The target is a PadR family transcriptional regulator from a Candidatus Bathyarchaeota archaeon, possibly just one domain of the protein. The binding site is a largely helical surface that mixes hydrophobic and charged side chains.

Target sequence: MAPNAKETLLEIERRFINSFLDILILLTLYSQGGELGGYDIIKHLQADYGFLVSPGTVYSCLYYMERDGLLRGAQHGKKRVYFLTEEGTKTARIILEARDKFINFISMTLHKSCNVNLLSPQLSIPFSSRESLPDA

The starting design is a 71-residue minibinder with two helices: QFLFFNSKPFRRIRRRFRKVFKDILEALNAEDLDRPDRDDDDDDDDDDEERRYQFAQAILRRLIEKIFRRR

Modelled complex:
């Protein structure tokens, strides 16, 4: 392909992170421990996870999370701020405590003959953009 | 910890991981179709699929570690 593999990986990463936007918002509010406006949430997502998301996408996600009972908006002066409900706080705690279980789930879900080595903790860059996988 | 693994938030996340993994595999397959060096007389298609599988696993693991970074 004329474009390099880095552009393809970036597009895949962007789509993946967007599909977890609700979890990212939940964890952002949980780690900050207080109220955040929508713009502040966007800034934290960019700083912590390094992706760009449209403000409309974030606000749509906040709307649905509020309907699901995970967070609540309140008017604070001229801007709306958001904070986790009790259910949202419990959900965030469950997700953070399950990090190792999610990593193990990848191994079980994608389990074929040799999945264990792909779960090494220090995969800084698997260099998939540079080399093909081993001939395993 | 089976109850935790089957909880509603975990089931939703599990389903999303499967969907993302499938999307990664499809994108990698589309990349191979654009490569001009594929020949029909090559019989290593199973090895190529295993490589793409392992590559998609590595990508998904990296993305999950990015999302669930500890502070």
């Amino acid at each position: 392909m004329a474009p390099n593999a880095k552009e393809t990986l970036l597009e895949i990463e962007r789509r993946f992170i967007n599909s977890f936007l609700d979890i990212l918002i939940l964890l952002t509010l949980y780690s900050q421990g207080g109220e955040l406006g929508g713009y502040d949430i966007i800034k934290h997502l960019q700083a912590d996870y390094g992706f760009l998301v449209s403000p409309g996408t974030v606000y749509s996600c906040l709307y649905y999370m509020e309907r699901d009972g995970l967070l609540r908006g309140a008017q604070h002066g001229k801007k709306r701020v958001y904070f986790l409900t009790e259910e949202g706080t419990k959900t965030a705690r469950i997700i953070l405590e399950a990090r190792d279980k999610f990593i193990n789930f990848i191994s079980m879900t994608l389990h074929k003959s040799c999945n264990v080595n792909l779960l090494s903790p220090q995969l800084s860059i698997p260099f998939s953009s540079r080399e093909s996988l081993p001939d395993a | 910890q089976f109850l935790f693994f089957n909880s509603k938030p975990f089931r939703r996340i599990r389903r999303r991981f499967r969907k993302v993994f499938k999307d990664i595999l499809e994108a990698l397959n589309a990349e191979d179709l654009d490569r001009p060096d594929r020949d029909d007389d090559d019989d290593d298609d199973d090895d190529d699929e295993e490589r793409r599988y392992q590559f998609a696993q590595a990508i998904l693991r990296r993305l999950i570690e990015k999302i669930f970074r500890r502070r």

All structures and binding changes here come from computer prediction, not lab measurement. Every replacement is in the binder, and each variant is compared with the baseline, the best design so far.

Problem: What does Q1→M/F21→V/F68→Q do?

Solution: The predicted effect is negative, and no reliable pose emerges. In the baseline, Q1 only grazes the target, F21 rests on target L110, and F68 sits among target L27, I95, R99 and F102. Losing two aromatic rings is a plausible cause, though the replacements cannot be judged separately.

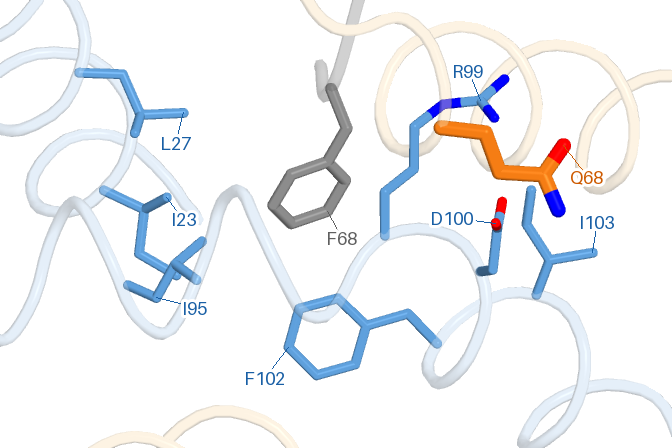
F68→Q overlaid on the baseline pose near target I95, R99 and F102, with the old side chain gray, the new one orange and target residues blue. Here and below, any dashes link polar atoms that lie close in one sampled model; the text counts only contacts that most of the models share.

Problem: How does F21→M/I24→M, in the first helix, fare?

Solution: It is predicted to diminish binding, with an uncertain pose. Baseline F21 meets target L110, while I24 brushes target I12. Methionine is hydrophobic too, but its flexible chain may fill these spaces less well.

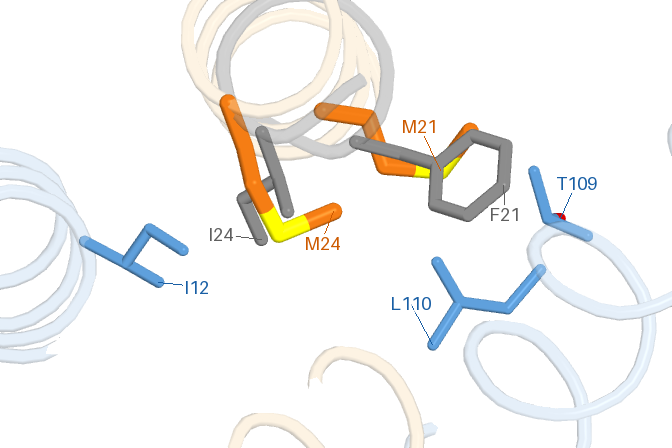
F21→M/I24→M beside target I12, T109 and L110.

Problem: What comes of F4→L/R51→V?

Solution: Predicted binding is about the same, so the baseline stays. F4, in the opening loop, lies against target I94 and K101, while R51 has no steady partner. The new pose is too uncertain to interpret.

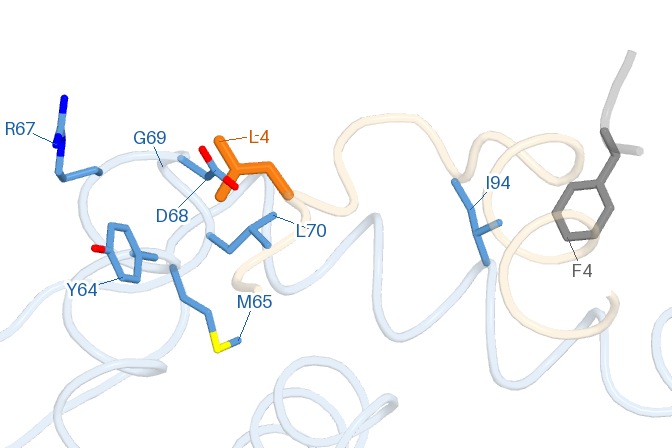
F4→L overlaid on the baseline pose near target L70 and I94.

Problem: What about R51→L/F55→A, in the second helix?

Solution: The predicted effect is neutral, with no dependable pose. Baseline F55 only skims target L9 and R51 makes no lasting contact, so there may be little to lose.

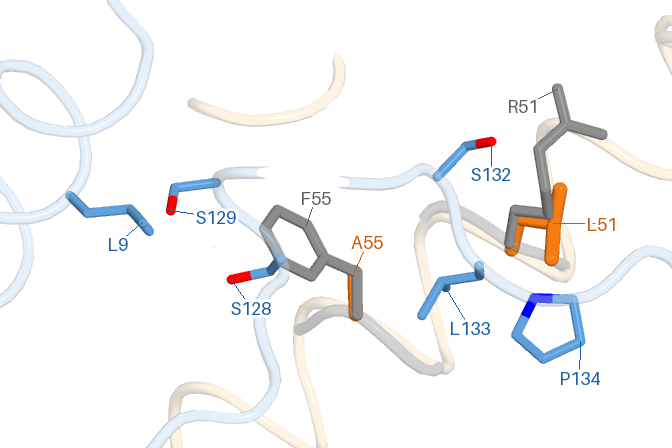
R51→L/F55→A overlaid on the baseline pose near target L9, S128 and L133.

Problem: Does K22→R change anything?

Solution: Predicted binding holds level, and the baseline stands. The pose shifts, but neither positively charged side chain engages the target steadily from this spot in the first helix.

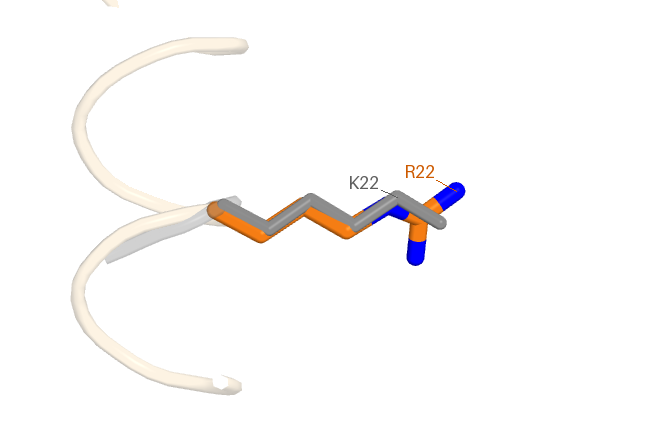
K22→R with the old binder overlaid on the new pose, and no target residue close enough to draw.

Problem: What happens with F5→Y/R18→Y?

Solution: There is little predicted change. Binder position 5 moves from target F105 to K101, while Y18 takes up contact with F105. One aromatic contact may simply stand in for another.

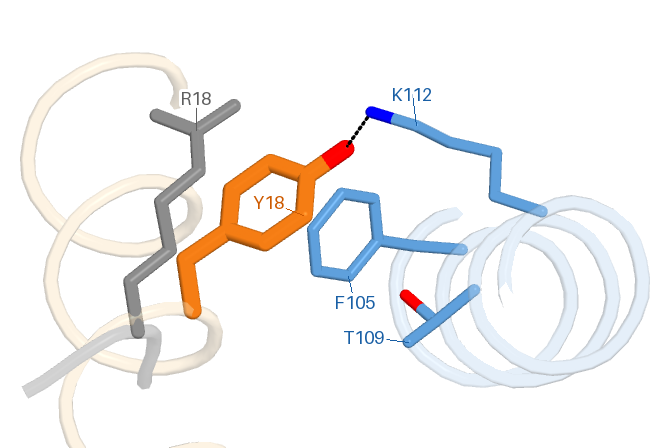
R18→Y beside target F105, T109 and K112.

Problem: How does F4→H/E31→N compare?

Solution: It roughly ties the baseline in predicted binding. The replacements alter F4, next to target I94 and K101, and E31, which hydrogen-bonds to target T8. Without a trustworthy pose, the fate of those contacts is unknown.

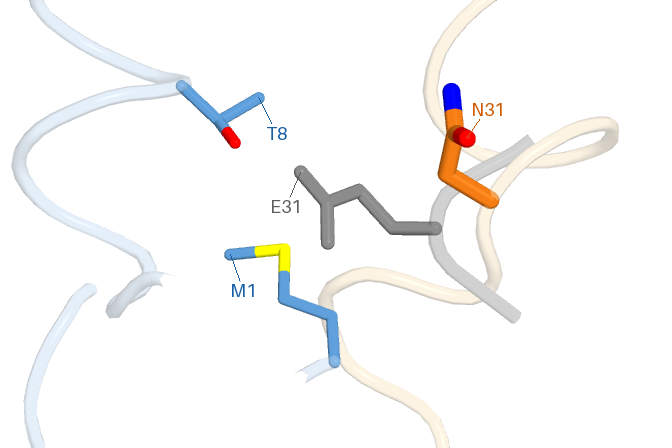
E31→N overlaid on the baseline pose near target M1 and T8.

Problem: What does I64→A, in the second helix, do?

Solution: The predicted effect is neutral, and it is not adopted. I64 leans on target I106, whereas the small alanine just grazes target I103. As the pose shifts, binder F17 reaches I106 and binder Q57 hydrogen-bonds to the backbone of target S107. Binder K66, however, loses its salt bridge to target E13, so gains and losses may cancel.

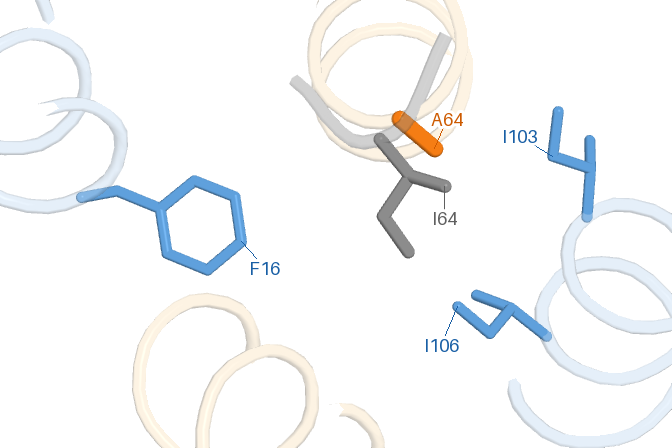
I64→A beside target F16, I103 and I106.

Problem: What follows from I13→V/D44→S/L63→R?

Solution: These replacements are predicted to diminish binding, and the pose is unresolved. Baseline I13 nestles among target I23, I95 and F102, L63 lies on target E13 and F16, and D44 has no steady contact. Shrinking one hydrophobic side chain and charging another could both disturb packing.

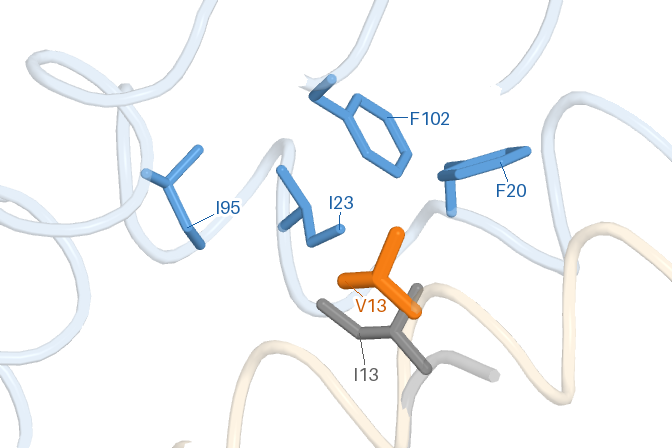
I13→V beside target F20, I23, I95 and F102.

Problem: Does R14→K/E31→L make a difference?

Solution: Very little, by prediction, and the pose is uncertain. Baseline R14 only brushes target F105. Leucine cannot make the side-chain hydrogen bond from E31 to target T8, which suggests that bond is dispensable.

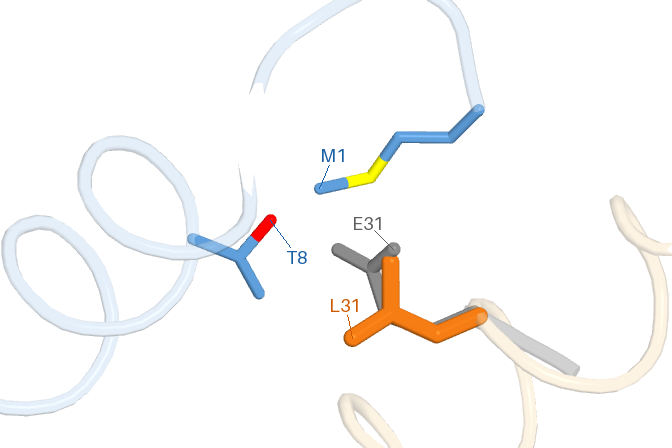
E31→L overlaid on the baseline pose near target M1 and T8.

Problem: How does Q57→V fare?

Solution: Predicted binding barely moves. From the second helix, Q57 touches target L110 and hydrogen-bonds to its backbone. Valine lacks that polar group, but no reliable pose shows whether anything compensates.

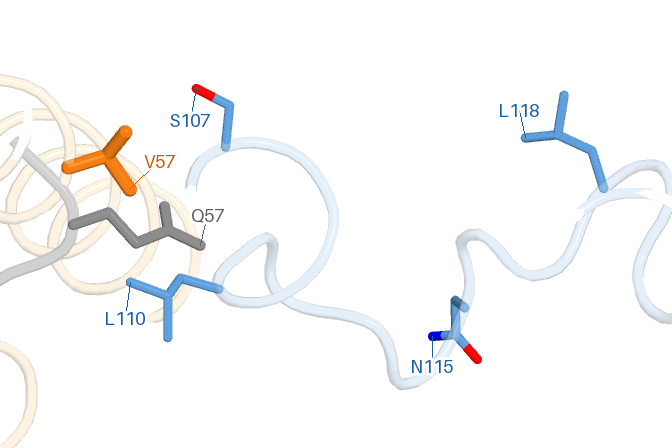
Q57→V beside target S107, L110 and L118.

Problem: What is the result of F55→L/L63→Q?

Solution: The predicted effect is negative, with no clear pose. F55 hardly meets the target and has already been changed without evident cost. Suspicion therefore falls on L63, where a polar side chain again replaces leucine against target F16.

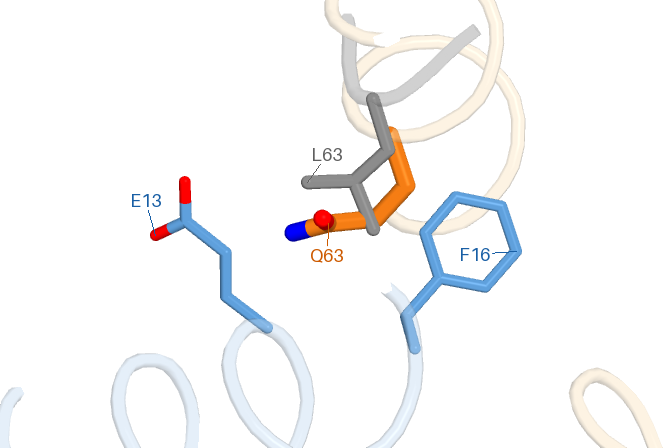
L63→Q beside target E13 and F16.

Problem: What does F4→L/R14→S do?

Solution: Predicted binding is essentially unchanged, so the starting design remains the baseline. L4 settles on target A98 instead of I94 and K101, and S14 makes only glancing contacts. Binder Q57 swaps its backbone partner from target L110 to S107. The interface seems to rearrange without net gain.

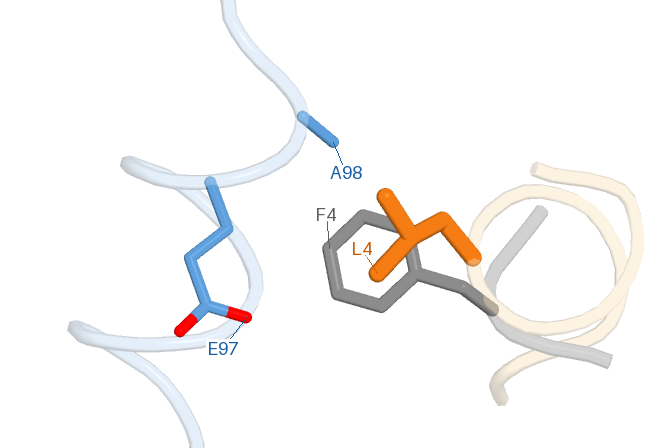
F4→L near target E97 and A98, with the old binder overlaid on the new pose.

Problem: What comes of F10→E/K22→R/Y53→R?

Solution: This variant is predicted to boost binding and becomes the baseline. F10 touched target F102. In the shifted pose, E10 keeps that contact, adds target I94 and A98, and forms a salt bridge with target K101. R53 gives up the tyrosine's contacts with target L110 and K112, and R22 still has no steady partner. The new charge pair is an appealing explanation, but E10 is never tested alone.

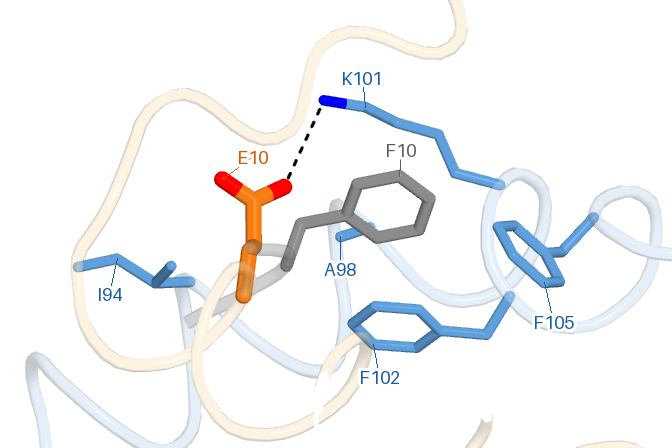
F10→E beside target I94, A98, K101 and F102.

Problem: How does F4→E/I24→M/F68→H compare?

Solution: The predicted effect is strongly negative, and no reliable pose remains. Baseline F4 bonds to target K101 through its own backbone, I24 skims target L9 and I12, and F68 presses against target I95, R99 and F102. A smaller, more polar histidine may suit that last patch poorly, though the other replacements could contribute.

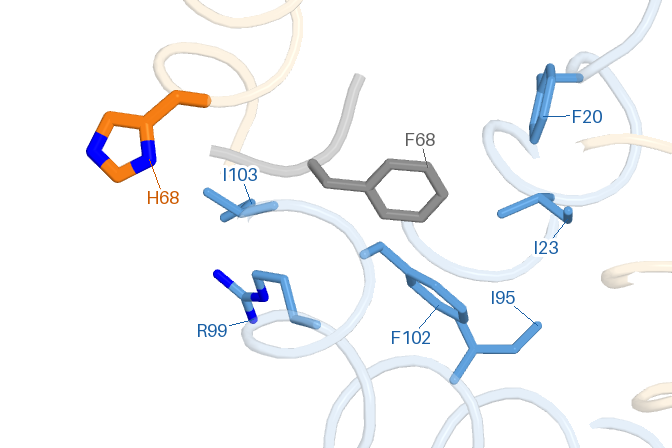
F68→H overlaid on the baseline pose near target I95, R99 and F102.

Problem: What does F68→N do by itself?

Solution: It is predicted to diminish binding sharply, leaving the pose uncertain. This time position 68 is isolated. Small, polar asparagine probably cannot cover target I95 and F102 as a phenyl ring does, which fits the declines in the glutamine and histidine variants too.

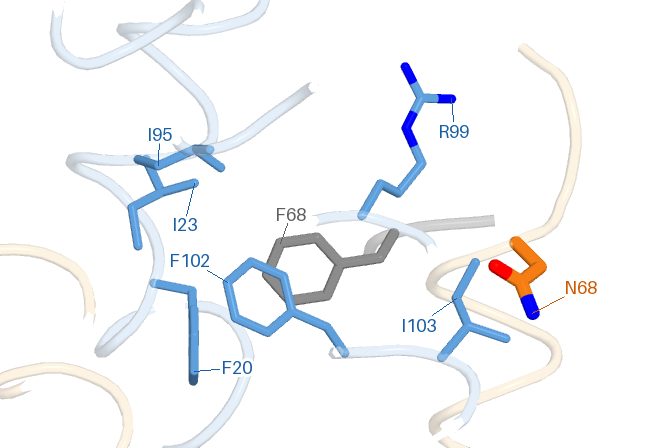
F68→N overlaid on the baseline pose near target I95, R99 and F102.

Problem: What happens with I67→L?

Solution: The predicted effect is positive, and L67 joins the baseline. Both side chains touch target F16, F20 and L24 from the end of the second helix, but leucine trades target I17 for I23. The pose shifts, bringing binder L60 onto F16 and letting binder K66 hydrogen-bond to the backbone of target D48. Leucine branches farther from the backbone, which may fit this hydrophobic patch better.

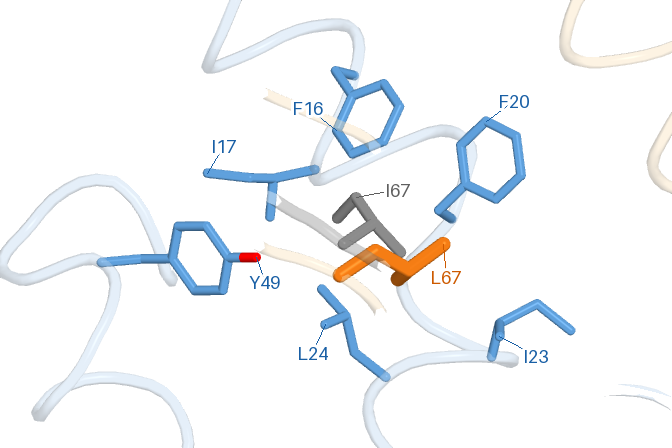
I67→L beside target F16, I17, F20, I23 and L24.

Problem: What about N29→R/I64→A?

Solution: The pair is predicted to boost binding greatly, and both are kept. Position 29 has no steady target contact before or after. I64 rested on target F16 and I106, which A64 only grazes, while binder R61 now reaches target I103 and binder R53 meets target S113. Alanine may let the helix seat more closely. Yet it was neutral on the earlier baseline, and R29 is never tested alone, so the contacts leave the gain's source unclear.

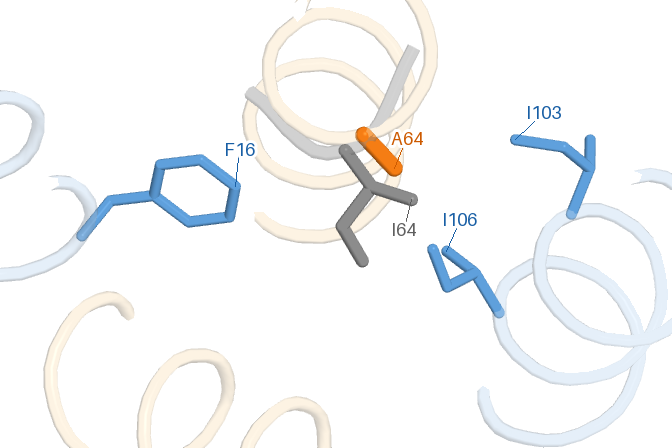
I64→A beside target F16, I103 and I106.

The best design overall carries F10→E/K22→R/N29→R/Y53→R/I64→A/I67→L. It has a confidently modelled interface and far better predicted binding than the start.

Final sequence: QFLFFNSKPERRIRRRFRKVFRDILEALRAEDLDRPDRDDDDDDDDDDEERRRQFAQAILRRLAEKLFRRR

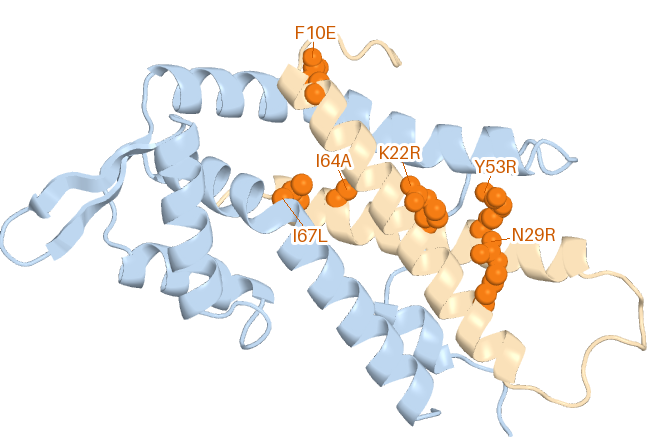
The final complex, with the target pale blue, the binder pale orange and side chains that differ from the start as orange spheres.

For this target, the predictions favor a hydrophobic core contributed by both binder helices. The clearest preferences are phenylalanine at binder position 68, against target I95, R99 and F102, and leucine at 67, against target F16, F20, I23 and L24. Binder I13, F21 and L63 also look worth keeping, although they are only changed in combinations, and the untested F17 lies on target F20, F102 and I106.

Around that core, the favored design pairs charges: binder E10 with target K101, binder R16 with target D22, binder K66 with target E13, and binder R69 and R71 with target D48. It accommodates a small side chain at 64, while binder positions 22, 31, 51 and 55 appear tolerant. The predictions argue against polar side chains at 68 and, less directly, against polar ones at 63 or giving up the ring at 21.